# Side-chain edits in a minibinder against an ArsR-type helix-turn-helix protein

A methionine on the last helix of the target lay where both helices of the binder converged, in contact with a binder phenylalanine, tyrosine and leucine. The target was a bacterial HTH arsR-type domain-containing protein, and the binder was a 65-residue minibinder. All structures and outcomes described here were computed, and none rests on a binding measurement.

Target sequence: MARAVKKAQADKPAKTPKPRAKAQSAQVPAAELDRLIHDRVRLGILSALAADANLSFSELKKVLKVTDGNLSVHARKLEDAGYVECRKRFEGRTPRTEYALTPKGRKALQQYVSHMEAIISHVKGG

Starting design: MSEEEKRKALMEALAKTMAEFAALYNKFFIGGKITPEYIDELERLLNAFKAMMEERERGARERAQ

Modelled complex:
């Protein structure tokens, strides 16, 4: 069970799909893009929170232009993975649900960016 | 310009940049076509994201001085 030994550094050989050459059944799973992060909505959530902002559900919905249900599902997936945390707070008498990026989530986002950079560079360079 | 306003602007720029990145990526790979023009745009968006994160880190160091 290679659970997710995701390194922050660009370990290029582990990320390339070079094994496409020979495996006739399952391809060797290189260090793949984090599938939890590789989603338009979830990547957007993580990126917005990367500015060290605590954002409410409403603020995220406005920035990402998604429906309540769509945002709720994706935010829950990120929370379950430990990438974001959800805090209940009050501003005066008004309840406010805030999301923040965890250290684990920040590291995972950085690793995702490094993986994408390597993939793009490989495609452009050959 | 307040620090809160700067942070909010950075948050919005980061979110919009990567939302655009993800949308473009999905359009390519779902459609099965990868062209040099689209790859260059993906790279540009990713580099813009990285530059904004570096600017955030520099700003944090300046406040610590």

In the starting design, binder helix 1 ran along the target segment from H38 to A51. Helix 2 lay mainly against target V113 to K124, the stretch that includes the methionine, M116.

## Design 1: E12D

E12D left the ranking about the same as that of the starting design. At this helix 1 position, both glutamate and the shorter aspartate only grazed target V63. The edit preserved the charge and had little contact to disturb. It was not carried forward.

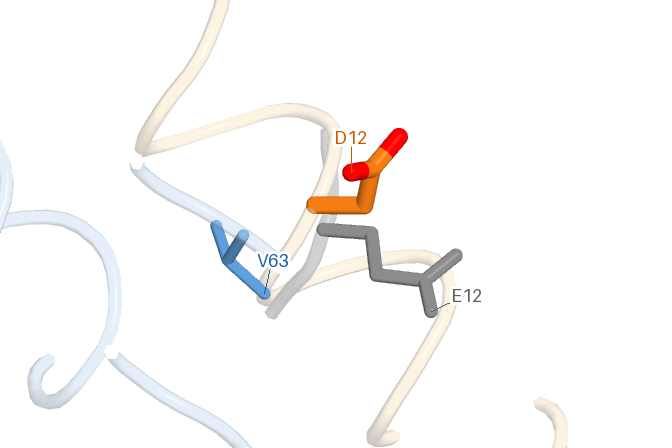
Binder edit E12D beside target V63, with the old side chain in gray, the new one in orange and the target in blue. Only one of the repeated predictions is pictured each time, with dashes for its possible hydrogen bonds; the discussion ignores those that don't recur across predictions.

## Design 2: D40W

With D40W, predicted affinity was essentially unchanged. The aspartate on helix 2 had formed a salt bridge with target K124, and the tryptophan rested against the same lysine, so one kind of contact may have offset the other. Contacts of binder L10 with target A51 and binder L14 with target A50 disappeared at no evident cost. The starting design was retained.

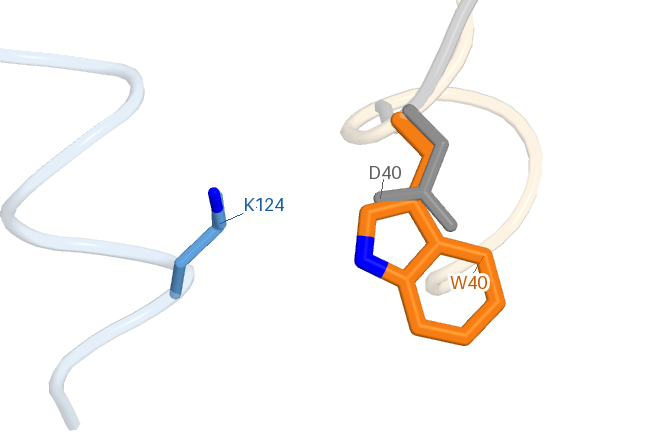
Binder edit D40W with target K124.

## Design 3: K50Y

The K50Y design was predicted to bind far worse and was set aside. From helix 2, the lysine had lain against target V113 and E117 and paired its charge with the glutamate. Tyrosine is neutral and more rigid, and cannot form that salt bridge. This may explain the loss, although the edited binder could not be placed reliably on the target.

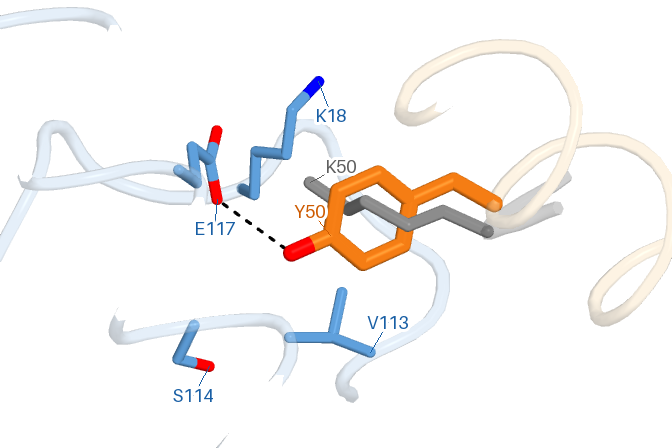
Binder edit K50Y with target K18, V113, S114 and E117.

## Design 4: M18F

M18F made the modelled interface deteriorate sharply, and methionine was kept. Binder M18, on helix 1, had fitted against target L43 and S47. The phenylalanine design gave no dependable binding geometry from which to read new contacts. A flexible, unbranched chain may suit a space that is too narrow for a rigid ring.

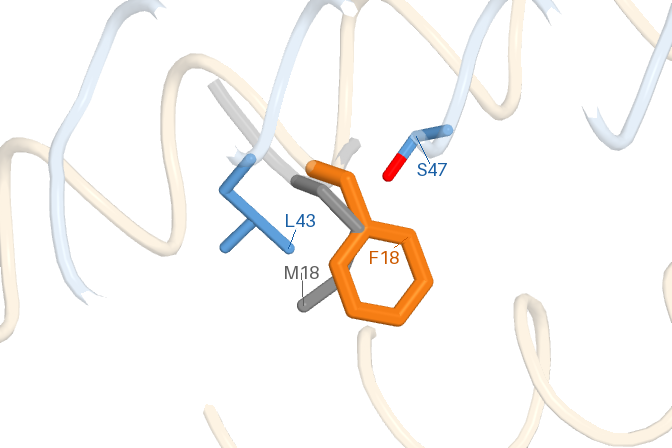
Binder edit M18F with target L43 and S47.

## Design 5: L46R

Predicted affinity was lower with L46R, so the edit was dropped. The leucine on helix 2 had contacted target V113, M116 and E117, whereas the arginine found no stable partner. The binder shifted, bringing its F28 onto target V123 while its L10 and L14 lost their contacts at target A50 and A51. A charged group was probably a poor match for this largely nonpolar patch, even with a glutamate nearby.

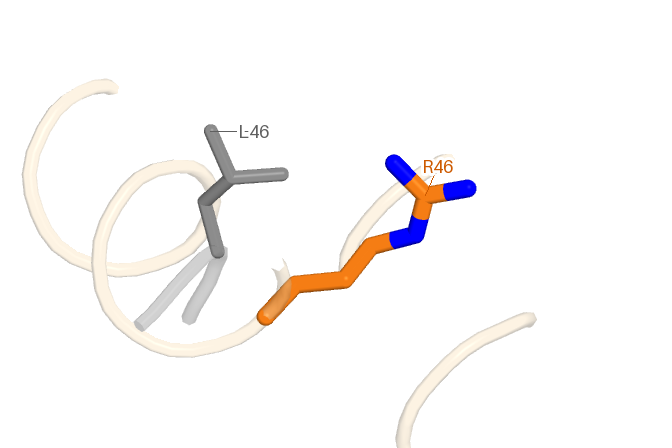
Binder edit L46R, with the old binder laid onto the new pose and no target residue near enough to be drawn.

## Design 6: F49I

The F49I design ranked lower than the starting design and was not kept. The phenylalanine on helix 2 had spanned S47 and V113, which belong to different target helices. Isoleucine made no lasting contact, presumably because the shorter, branched side chain could not reach as far. Binder Y25 gained contacts with target A30 and L33, and binder N26 a hydrogen bond to target H38, but binder L10 and L14 came away from target A50 and A51.

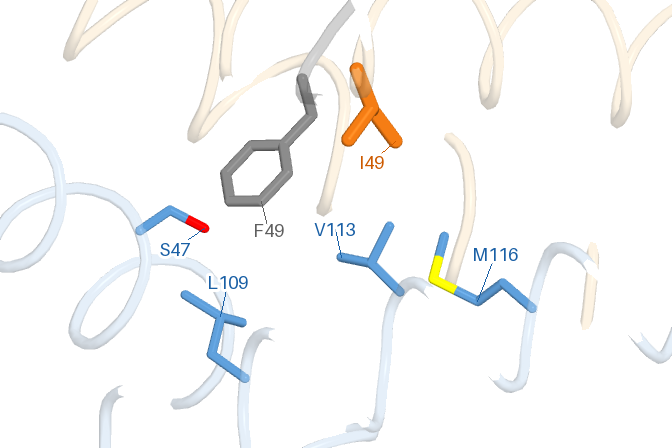
Binder edit F49I with target S47, L109, V113 and M116.

## Design 7: L46Y

With L46Y, the binder was predicted to bind worse, and leucine stayed. Tyrosine preserved the contacts with target V113, M116 and E117, reached target I120 and hydrogen-bonded to the glutamate. Elsewhere, gains included a hydrogen bond from binder N26 to target H38, and losses included the contact of binder A22 with target R40.

The contacts alone did not explain the decline. Taken with L46R, it suggested that this position prefers a compact, nonpolar side chain to a larger one with a polar end.

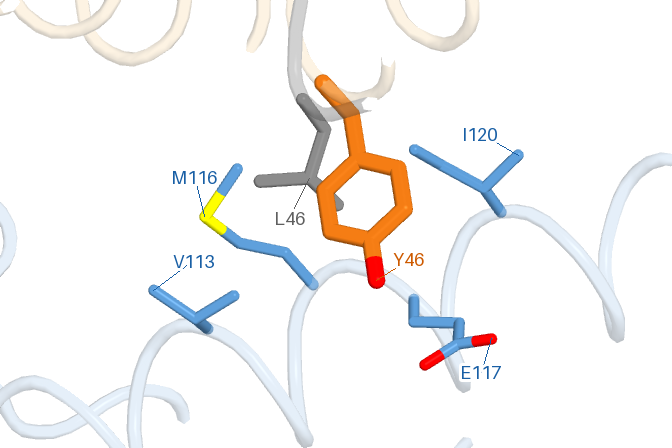
Binder edit L46Y with target V113, M116, E117 and I120.

## Design 8: F21I

F21I had little effect on predicted affinity. The phenylalanine on helix 1 had touched target M116 and I120, and isoleucine retained only the methionine. Binder L42 came into contact with target I120, which may have compensated for the missing ring. The starting design remained the best design so far.

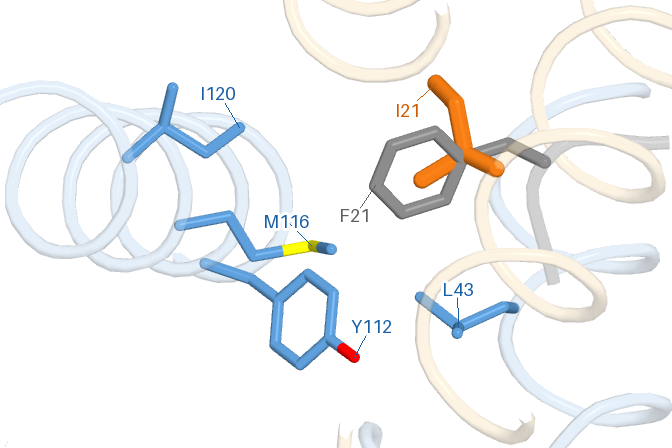
Binder edit F21I with target L43, Y112, M116 and I120.

## Design 9: A22Y

The modelled interface improved greatly with A22Y. The alanine on helix 1 had reached only target R40. Tyrosine lay against target loop residues H38 and D39 as well as R40 and L43 in the adjoining helix. Its broad ring probably filled space at this junction that a methyl group had left empty. Farther away, binder R7 gained packing against target A53, and binder R56 against target D52. This became the best design so far, and later designs carried Y22.

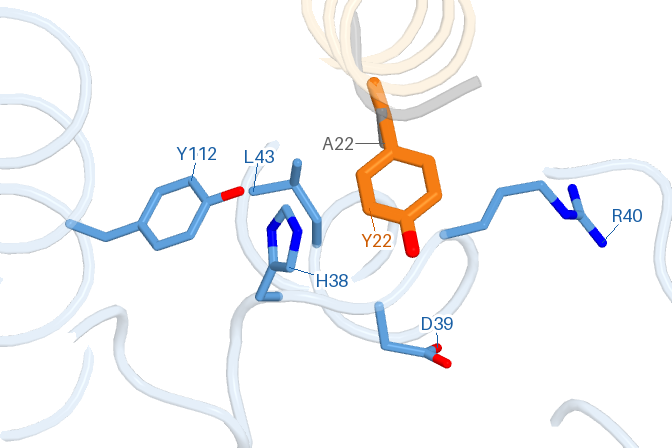
Binder edit A22Y with target H38, D39, R40, L43 and Y112.

## Design 10: A19L

Adding A19L to the A22Y design left its rank about level. The alanine on helix 1 had made no consistent contact, while leucine reached target R40, G44 and L64. The added packing brought no predicted benefit, for reasons the contacts did not reveal, and alanine was retained.

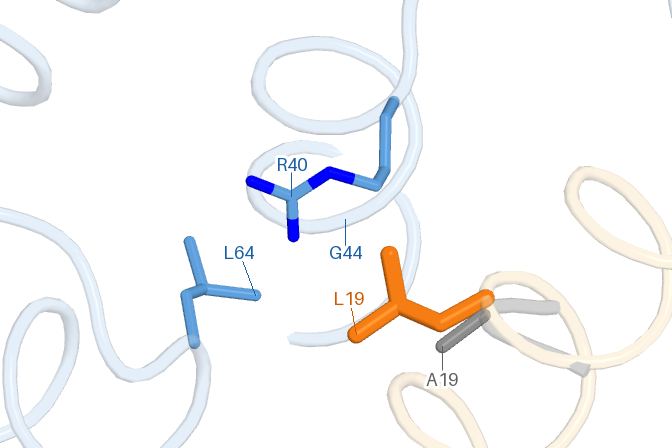
Binder edit A19L with target R40, G44 and L64.

## Design 11: R56A

Predicted affinity was higher with R56A. The arginine on helix 2 had lain against target A51 and D52 and formed a salt bridge with the aspartate. Alanine kept only the contact with target A51, while binder A60 settled onto target D52 and binder M11 onto target A51.

Removing the long side chain may have allowed a closer fit that outweighed the salt bridge. In the starting design the arginine had also been near the like charge of target R106, so relief of repulsion was another possibility. The design carrying A22Y and R56A became the best design so far.

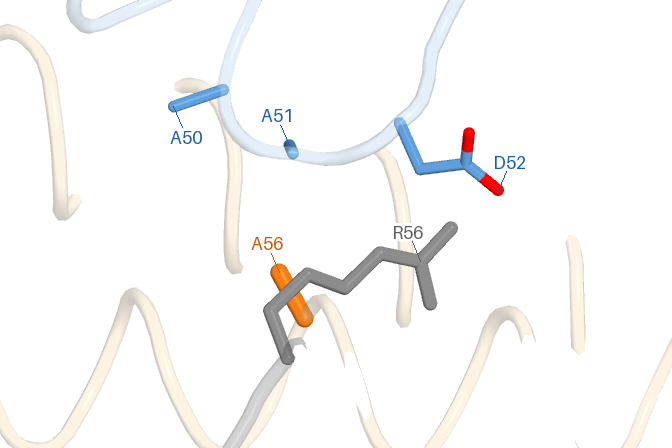
Binder edit R56A with target A50, A51 and D52.

## Design 12: M11F

The M11F design ranked lower than the best design so far and was discarded. The methionine on helix 1 had covered a nonpolar patch formed by target A48, A51, L55 and V63. Phenylalanine held the same contacts apart from target A51. As at binder position 18, the ring seemed less able than methionine to follow the shape of the surface.

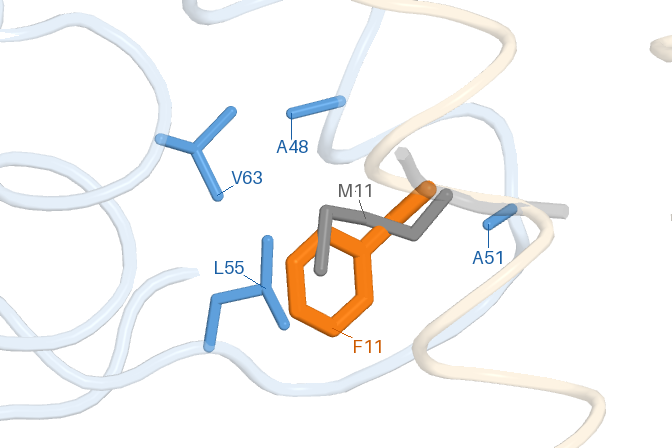
Binder edit M11F with target A48, A51, L55 and V63.

## Design 13: A19L in the presence of A56

A19L, now made in the design carrying both Y22 and A56, produced no clear change in predicted affinity. Where alanine had lacked a steady partner, leucine touched target R40 and G44, and binder E43 gained a contact with target I120. Leucine was thus tolerated in both backgrounds without an advantage, and it was not adopted.

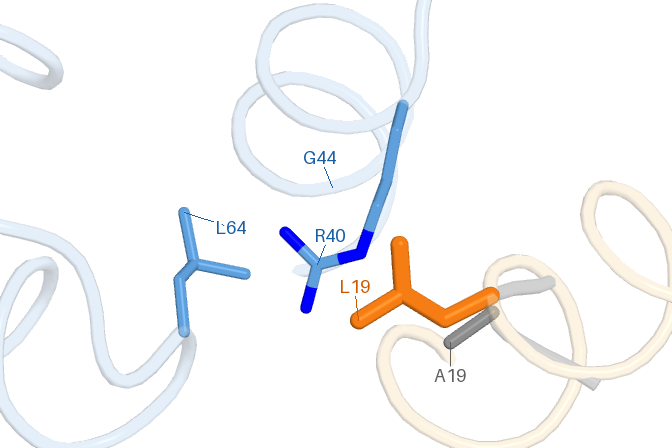
Binder edit A19L with target R40, G44 and L64, the old binder being laid onto the new pose.

## Design 14: A15V

The A15V design was predicted to bind about as well as the best design so far. The alanine on helix 1 had touched target A48, and valine extended this to target S47, V63 and L64. There appeared to be room for a slightly larger nonpolar group, but little to gain from it. The edit was not carried forward.

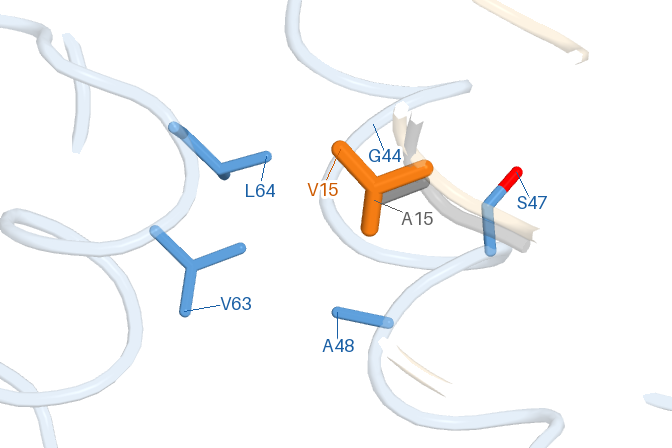
Binder edit A15V with target G44, S47, A48, V63 and L64.

## Design 15: E12R

The ranking hardly moved with E12R, and glutamate was kept. Neither side chain engaged the target consistently, and the contact between binder M11 and target A51 lapsed without an evident penalty. Together with E12D, this charge reversal suggested that the interface was insensitive to length and charge at binder position 12.

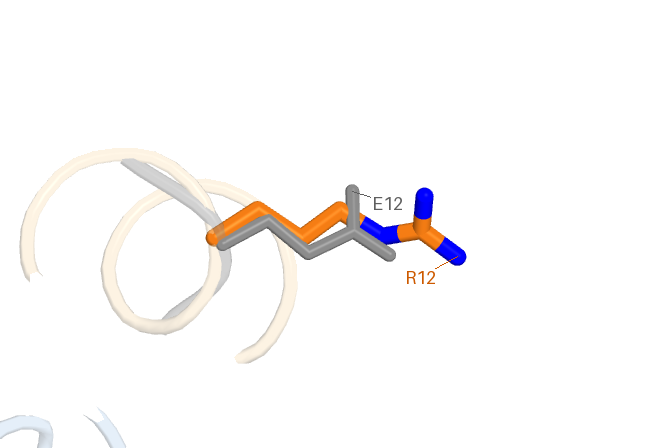
Binder edit E12R, with no target residue close enough to be shown.

## Design 16: L14V

With L14V the modelled interface deteriorated, so leucine was retained. Binder L14, on helix 1, had covered target A50 and A51, whereas valine touched target S47 and A51. Binder R7 and M11 gained contacts with target D52, the arginine through a salt bridge. Meanwhile, binder A15, M53 and A60 lost theirs with target A48, L109 and D52, respectively. The shorter reach of valine may have unsettled the packing of both binder helices, and its β-branched shape is also less favorable in a helix.

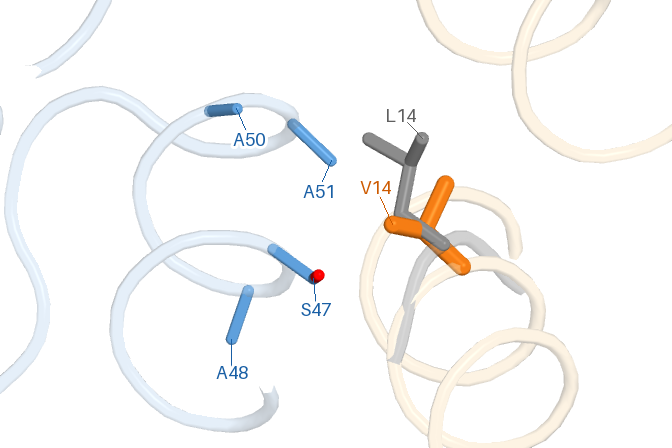
Binder edit L14V with target S47, A48, A50 and A51.

## Design 17: I30V

Predicted affinity stayed much the same after I30V. Neither residue, at the end of helix 1, held a persistent contact with the target, which probably made the lost carbon unimportant. Binder E57 gained packing against target R106, but the best design so far was not displaced.

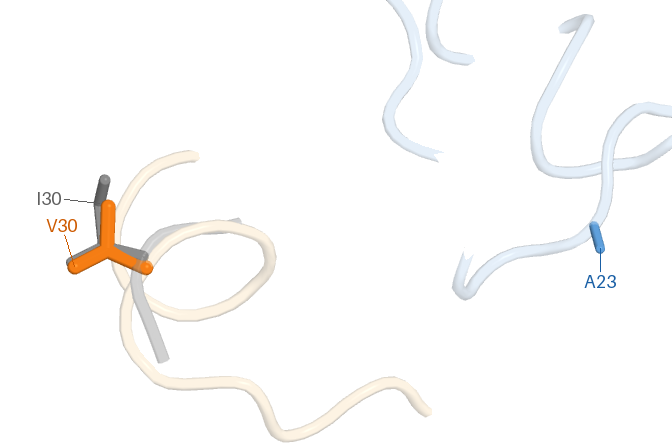
Binder edit I30V with target A23.

## Final design

The best design overall carried A22Y and R56A and ranked far higher than the starting design.

Final sequence: MSEEEKRKALMEALAKTMAEFYALYNKFFIGGKITPEYIDELERLLNAFKAMMEEAERGARERAQ

Its interface was predicted with confidence. Target M116 remained in contact with binder F21, Y25 and L46, while binder F29, I39 and L42 covered the target helix from I119 to K124. Target D52 still had a salt bridge, now with binder R63.

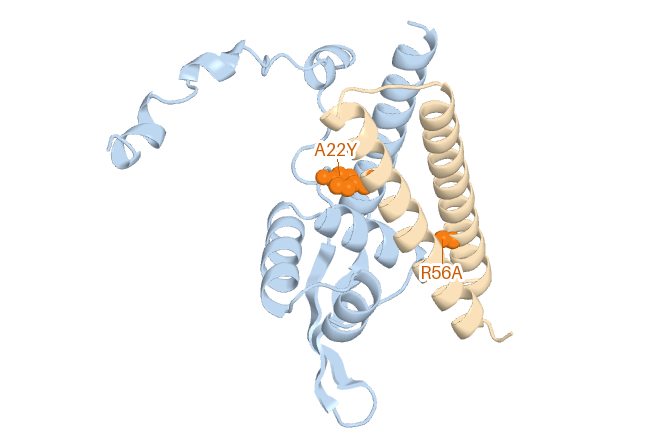
The whole final complex, with the target in pale blue, the binder in pale orange and the edited side chains Y22 and A56 as orange spheres.

## What this target wants from a binder

The predictions favored a mostly nonpolar binder face with closely matched side-chain shapes. On helix 1, this meant flexible methionines at positions 11 and 18, a leucine at 14 against target A50 and A51, and a large aromatic residue, here tyrosine, at 22 against target H38, D39, R40 and L43. On helix 2, it meant a leucine at 46, a phenylalanine at 49 spanning the target helices, a lysine at 50 paired with target E117, and a small residue at 56. Binder E43, E57 and R63 added salt bridges to target K124, R106 and D52, although no edit tested their contribution.

The predictions weighed most heavily against phenylalanine at binder position 18 and tyrosine at 50. They also disfavored phenylalanine at 11, arginine or tyrosine at 46, and smaller β-branched residues at 14 and 49. Positions 12, 15, 19, 21, 30 and 40 tolerated the edits tried without benefit. Extra contacts alone were a poor guide to predicted affinity, which rose with added bulk at position 22 and with reduced bulk at position 56.